Side-chain changes in an antibody against Corynebacterium thioredoxin

The target was thioredoxin from Corynebacterium: MAESVTVTQDTFRSSVIDAGRPVIVDFWASWCGPCRQMEPVLDSIAEDYDGRVTVAKVNVDEERLLASMYQIMSIPALLVFKDGHKVAELHGKQSRAALAETLDALV

The starting binder was an antibody Fv, made of heavy and light variable domains: VH: QVQLQESGPGLVKPSQTLSLTCSFSGFSASDPGFVVGWIRQPSGKGLEWLAHINVMDRKNYNPSLKSRLTISKDTSKNQVSLKITSVTAADTAVYFCAHFTRFFGSIPYWGQGTLVTVSS VL: DIQMTQSTSSLSASVGDRVTITCRASQSIDSNLNWYQQKPGKAVKLLIYYASTLESGVPSRFSGSGSGTDYTLTISSLQQEDFATYFCQQTIISPFTFGQGTKLEIK

Modelled complex:
């Protein structure tokens, strides 16, 4: 139950925009070392914020237009949505504490 | 193969609007990876990123200049334009158009640049 | 804004020398660092992206290294055509800022 959701161009609206709670969206790629290093941190967030925040993942190699829509030009990039609007951007590798600080302000 | 070429006025009077056009070939403004933008270089100085526009018509501007900048694209003509309003001598520079990559913000393709002088 | 500093504005060297050019960011940029070469009358050329990845068609004598805030461009054996000005650029956070350049001159 406390797992991240893989999101594509076709599911972005329902999973992120129309979600009933804040969503943190991880833009990543398999060749991105810092992205892989953040995976355990994001898994921890998904478990600790279960029911309050959804962790979504977008593979930028597979979802090129979605990445273009949000102007993702460096990864890792974390965009936070609340009530269908982007409310935060976090660039580069993030500590658990930094993520928690951002998310606690929104729940 | 990939080519970008700037076109501009050469000389502009203070307080006027500077208009620049980038014509490109070897890629399309409809490509999913399309990102074209502008960088300038005042004489003897460093490079300054100004703006870029992507395939989805999403625009990003240097915040220090945002109130004076407008970037647009014409997909049918494979052109990108930049306007800078209310120019001063500080806007004198060589202006480059360039194609950015999506993933690293790197700039593998640059035009040759066009000099614009702001003078009375 | 993230400030990029190239502490050396001009550097003299001879053909065959090993040359290093340094670049420091005002905060961590997680390897989102590119290197460019500029010669008068020629288009600017991308050499290195993502700190250490060599752009296609760039000679292998060019290499990049570094992490966090400190990055280096190295030319292992300087050639006649390498006399130029070199710029670093960060792309983690807009505005995408450049270093002021290091001019490499004939000794």

The site on the target included a helical stretch bearing R64, L65, A67, S68 and M69, flanked by loop residues V60 and D61 on one side and Q71 through I75 on the other. Target W31 and G92, also in loops, and H91, in a strand, completed it. Residues are numbered sequentially along each chain, without an antibody numbering scheme.

All structures and binding effects described here were computed, and none was measured in a laboratory. Each variant was built on the best design so far, called the current lead, and compared with it.

Relative to the starting design, heavy V55Y with light I92A was predicted to make a poorer binder. These changes enlarged a side chain in CDR-H2 and trimmed one in CDR-L3. Neither design could be placed reliably on the target, so no contacts explained the difference, and the starting design remained the lead.

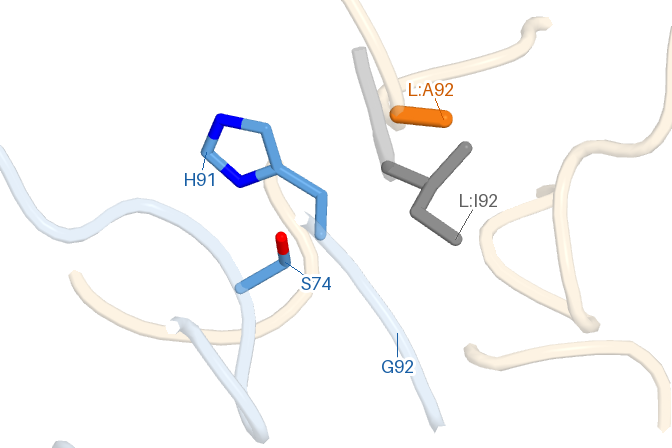
Light I92A is shown near target S74, H91 and G92, with the old side chain in gray, the new one in orange and target residues in blue. The close-ups each come from a single predicted structure, whose polar contacts are dashed; the text follows the consensus of the predictions, so the two can differ.

Heavy V35I with light N32Y was a predicted improvement on the current lead. Where the binding mode had been uncertain, a defined complex now appeared. Heavy I35, in CDR-H1, rested against target M73, while light Y32, in CDR-L1, lay against target S74 and I75 and hydrogen-bonded to the I75 backbone. Both larger side chains plausibly helped the antibody reach this loop, although their contributions could not be separated. Both were carried forward.

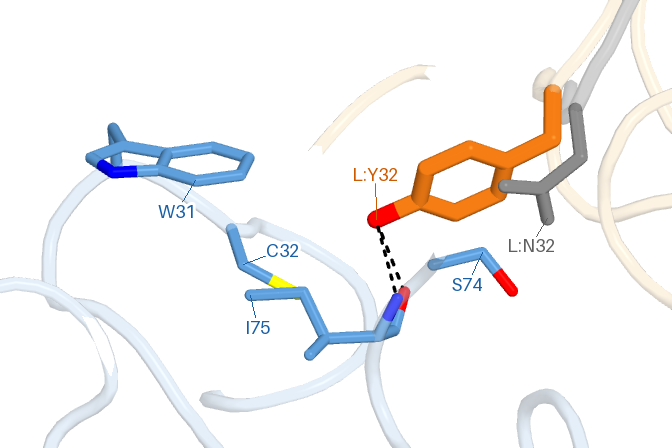
Light N32Y is shown with target W31, C32, S74 and I75.

The affinity of the heavy G33D variant was estimated to be higher than that of the current lead. Glycine at this CDR-H1 position had made no lasting contact, whereas aspartate formed a salt bridge with target R64. Heavy M56 also settled against target L65, and heavy R102 gained a hydrogen bond to the backbone of target V60. Pairing the arginine with a negative charge probably steadied the surrounding loops on the helix. The change was kept.

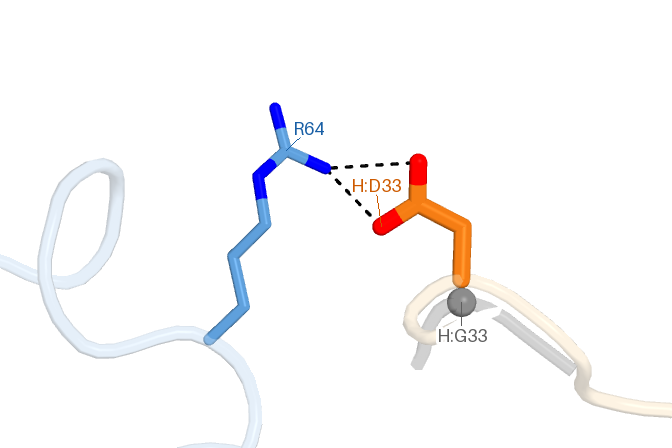
Heavy G33D is shown with target R64.

Versus the current lead, the variant combining heavy I35Y, R58F and R102F was predicted to be much the weaker binder. In the lead, heavy I35 touched target M73. Heavy R58, in CDR-H2, lay along target M69 and Q71 and bonded to the M69 backbone, while heavy R102, in CDR-H3, bonded to the backbone of target V60. The variant had no reliable placement. Phenylalanine cannot supply those hydrogen bonds, and tyrosine may have been too bulky, but no single change could be blamed. All were discarded.

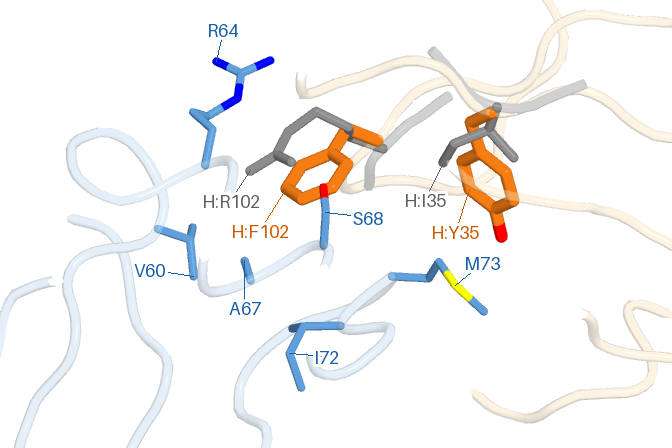
Heavy R102F and I35Y are shown with target V60, R64, A67, S68, I72 and M73.

Heavy D33E and R102K, together with light I93F, sent predicted binding sharply downward. Heavy E33 preserved the salt bridge to target R64, and light F93 still contacted target H91. Heavy K102, however, traded the bond to target V60 for bonds to target S68 and the R64 backbone. Elsewhere, heavy M56 left target L65, light I92 left target H91, and light D30 lost its bond to the backbone of target K93. These scattered losses suggested a shifted interface, whose cause was not isolated. The lead was unchanged.

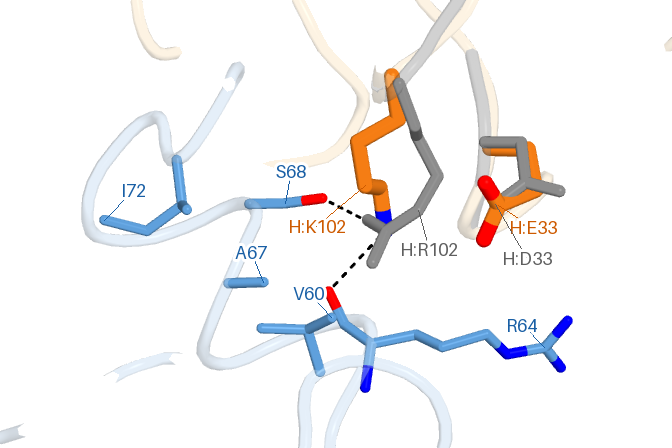
Heavy R102K and D33E are shown with target V60, R64, A67, S68 and I72.

According to the structural model, heavy N54L with light D30S greatly decreased binding. Heavy N54, in CDR-H2, had hydrogen-bonded to the backbone of target S68, and light D30, in CDR-L1, to that of target K93. The variant gave no dependable complex and was dropped. Leucine resembles asparagine in size but lacks its polar amide, and serine is shorter than aspartate, so either change could have removed an anchor.

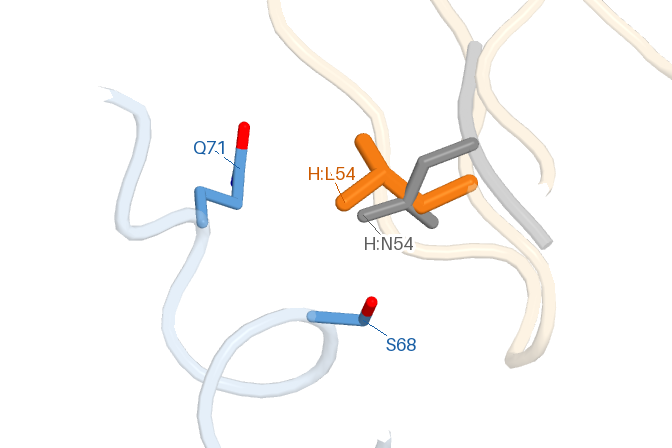
Heavy N54L is shown with target S68 and Q71.

Relative to the current lead, heavy K59L and R102I with light I93N made a poorer predicted binder. Heavy position 59 only grazed target Q71 with either side chain. Heavy I102 gave up arginine's bond to target V60 and its packing against R64, and merely brushed target I72, M73 and S74. Light N93 lost the contact with target H91, and heavy M56 again left target L65. Removing a positive charge near target R64 might have seemed helpful, but any relief was apparently outweighed. None of these changes was kept.

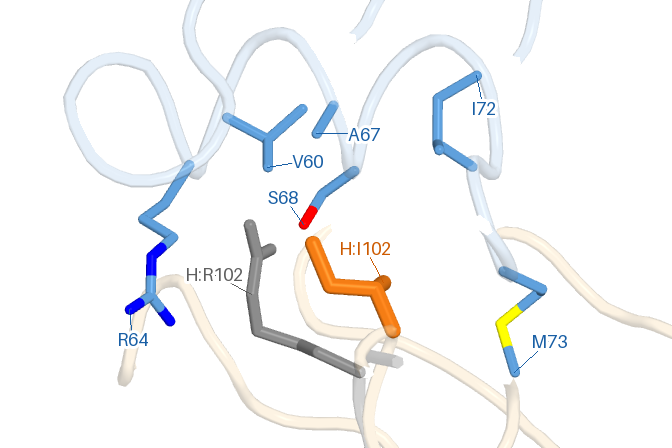
Heavy R102I is shown with target V60, R64, A67, S68, I72 and M73.

Heavy N54Y was a large predicted regression from the current lead. The asparagine that bonded to the backbone of target S68 was gone, and the antibody no longer had a clear position on the target. Made alone, this change showed that heavy position 54 was itself sensitive, probably because a compact polar group fits against the helix where a large ring cannot. Asparagine stayed.

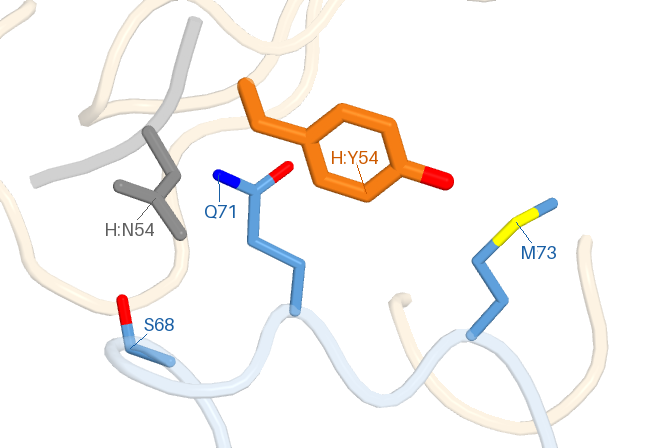
Heavy N54Y is shown with target S68, Q71 and M73.

The heavy P32T variant had an estimated affinity close to that of the current lead. Proline, in CDR-H1, had leaned on target R64. Threonine reached both target R64 and L65, but heavy M56 lost its own contact with L65. The gain and loss may have cancelled, and proline was retained.

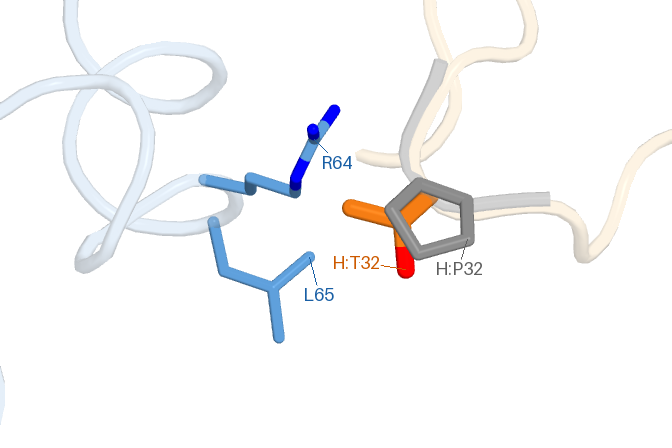
Heavy P32T is shown with target R64 and L65.

Against the current lead, the variant with heavy V55P and N60T was expected to be the weaker binder. Within CDR-H2, proline lost valine's faint contacts with target L65 and S68, while threonine turned a marginal contact with target Q71 into a hydrogen bond. Heavy D31 gained a salt bridge to target R64, and heavy P32 replaced heavy M56 against target L65. These contacts did not explain the decline, though proline may have strained the loop. The pair was set aside.

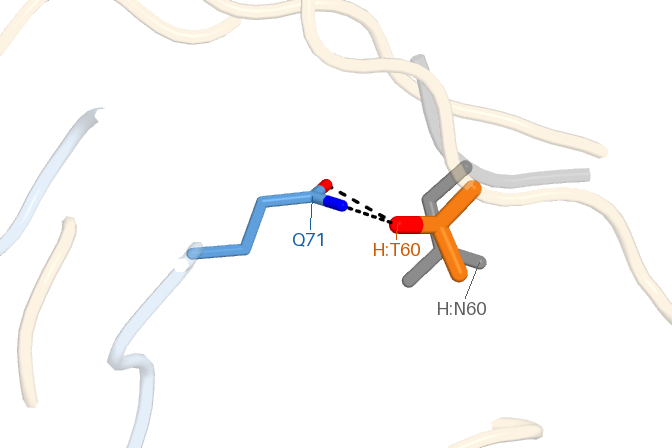
Heavy N60T is shown with target Q71.

Heavy F103M moved predicted binding sharply upward. Phenylalanine at this CDR-H3 position had contacted target W31 and V60. Methionine kept both and extended to target M73, S74 and I75, probably because its flexible chain could follow this largely nonpolar surface better than a rigid ring. Heavy P32 and V55 also closed onto target L65. Light D30 lost its bond to target K93 and light I92 its packing against target H91, so those contacts appeared dispensable here. This variant became the lead.

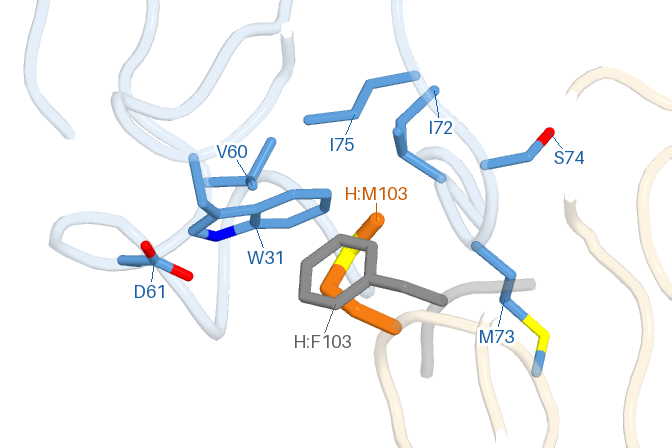
Heavy F103M is shown with target W31, V60, D61 and I72 through I75.

In the structural model, light Y50T left binding essentially unaffected. The tyrosine, in CDR-L2, had only skimmed target W31, and threonine made no persistent contact. Even a large aromatic residue may contribute little at the edge of an interface. The lead kept its tyrosine.

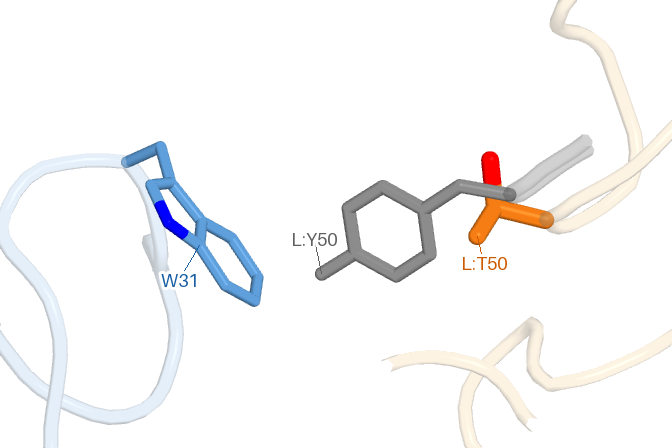
Light Y50T is shown with target W31.

Compared with the current lead, heavy D33Y was predicted to make a far poorer binder. Aspartate had both packed against target R64 and formed a salt bridge with it, whereas tyrosine hardly met it. Heavy P32 and V55 came away from target L65, and heavy R58 lost its bond to the backbone of target M69. This supported the idea that the charge pair held neighboring residues against the helix. The change was rejected.

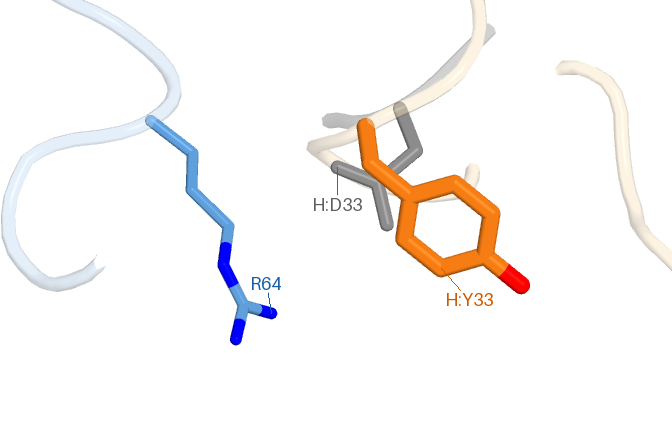
Heavy D33Y is shown with target R64.

Heavy N60Q brought no appreciable predicted change from the current lead. The longer glutamine packed against target Q71, which asparagine had scarcely reached. Closer contact from this part of CDR-H2 seemed to add little, and the change was not carried forward.

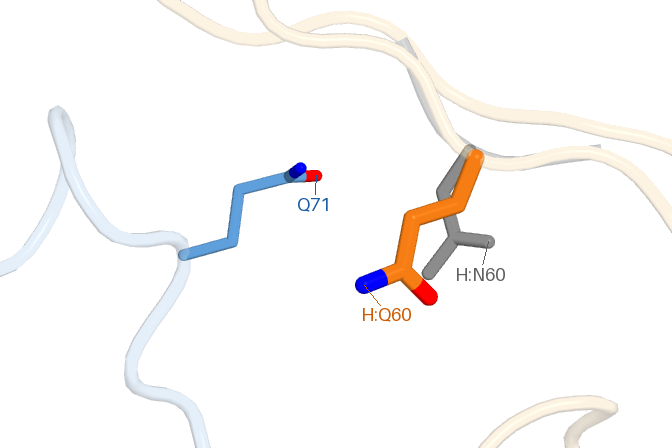
Heavy N60Q is shown with target Q71.

With heavy D33E and F104L and light I92F, estimated affinity was higher than that of the current lead. Heavy E33 kept the salt bridge to target R64, though not aspartate's packing. Heavy L104, like the phenylalanine before it, touched target W31 and made a backbone-to-backbone hydrogen bond with target M73. Light F92 retained a backbone hydrogen bond to target S74 and added packing against target G92, where the absence of a side chain may leave room for a ring. Heavy M103 exchanged target S74 for the more hydrophobic I72, and the charge of heavy R102 no longer sat close to target R64. Better packing and less repulsion could both have helped, but no change earned the credit alone. All three were carried forward.

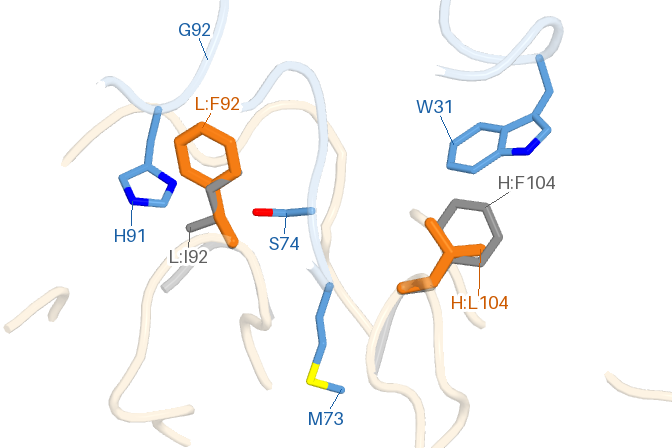
Heavy F104L and light I92F are shown with target W31, M73, S74, H91 and G92.

Versus the current lead, the heavy R58N variant was predicted to be the weaker binder. Asparagine still lay against target M69 and Q71, but arginine's hydrogen bond to the M69 backbone disappeared, as did the bond from the heavy K59 backbone to target Q71. The position seemed to need a donor with long reach as well as packing, and arginine stayed.

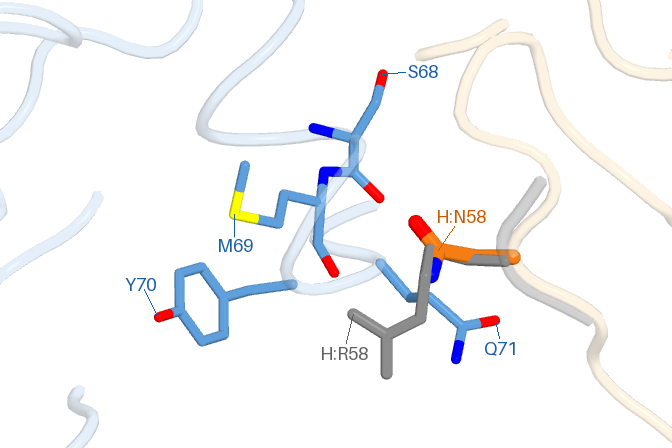
Heavy R58N is shown with target S68, M69, Y70 and Q71.

Heavy R58L and R102L with light F96Y drove computed binding steeply downward. Heavy L58 kept its packing but could not bond to the backbone of target M69. Heavy L102 rested on target R64, A67 and S68, having lost arginine's hydrogen bond to target V60 and salt bridge with D61. Light position 96 touched target M73 with either ring. Heavy P32 and V55 lost their packing on the helix, and new contacts, from heavy P32 to target S68 and from heavy M103 to target R64 and I72, did not compensate. Loss of the arginines' polar bonds was a plausible cause, though the tyrosine could not be excluded. The lead stood.

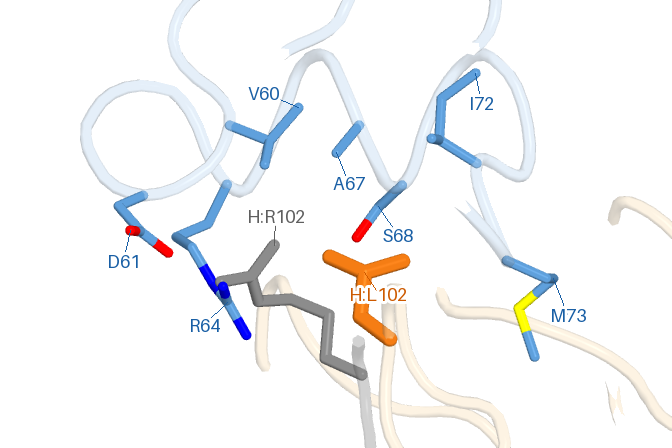
Heavy R102L is shown with target residues including V60, D61, R64, A67 and S68.

According to the structural model, heavy M103F with light F92T greatly decreased binding. In the lead, heavy M103 spanned target W31, V60, I72, M73 and I75, and light F92 covered target G92. The variant could not be positioned with confidence and was discarded. The result agreed with the earlier preference for methionine at heavy position 103, but losing the light-chain ring may also have mattered.

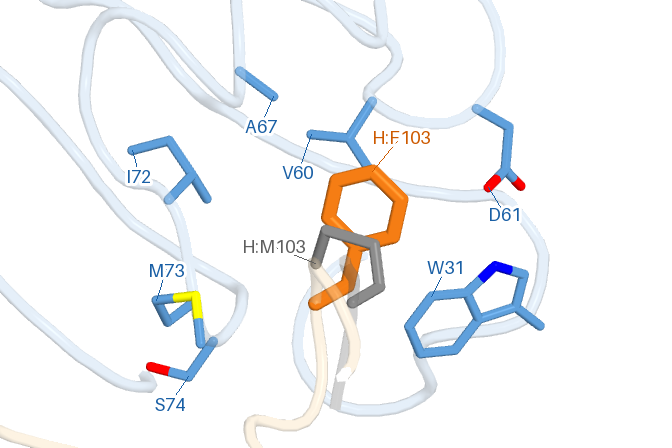
Heavy M103F is shown with target W31, V60, D61, A67, I72, M73 and S74.

The best design overall differed from the start by heavy G33E, V35I, F103M and F104L and light N32Y and I92F. It had a confidently modelled interface and was predicted to bind far better than the starting design.

Its sequence was: VH: QVQLQESGPGLVKPSQTLSLTCSFSGFSASDPEFIVGWIRQPSGKGLEWLAHINVMDRKNYNPSLKSRLTISKDTSKNQVSLKITSVTAADTAVYFCAHFTRMLGSIPYWGQGTLVTVSS VL: DIQMTQSTSSLSASVGDRVTITCRASQSIDSYLNWYQQKPGKAVKLLIYYASTLESGVPSRFSGSGSGTDYTLTISSLQQEDFATYFCQQTFISPFTFGQGTKLEIK

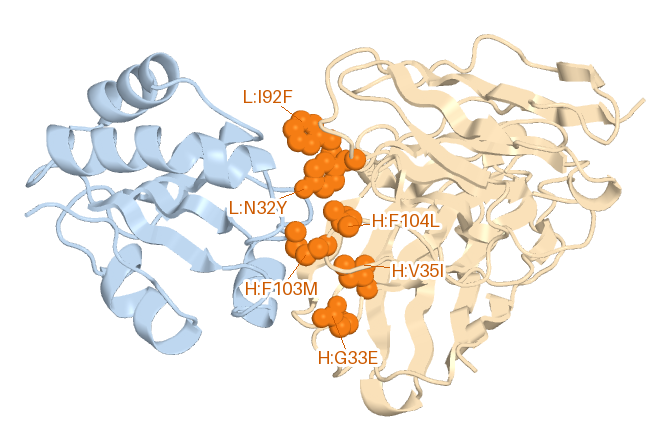
The whole final complex is shown with the target in pale blue, the binder in pale orange and the side chains that differ from the start as orange spheres.

Against this target, the predictions most clearly favored an acidic residue at heavy 33 to pair with target R64, and a flexible, hydrophobic methionine at heavy 103 to fit among target W31, V60 and the I72 to I75 loop. They also favored side chains that donate hydrogen bonds to the target backbone: a compact asparagine at heavy 54 for target S68, and a long arginine at heavy 58 for target M69. Arginine at heavy 102, engaging target V60 and D61, appeared valuable too, although it was never changed alone. Likewise supported only in combinations were isoleucine at heavy 35 against target M73, leucine at heavy 104 against target W31, tyrosine at light 32 against target S74 and I75, and phenylalanine at light 92 against target G92.

Heavy 32, heavy 60 and light 50 each tolerated a substitution without benefit. The predictions argued against tyrosine at heavy 33 or 54, phenylalanine at heavy 103, and shorter or nonpolar replacements for the arginines at heavy 58 and 102, even where those replacements still packed against the target.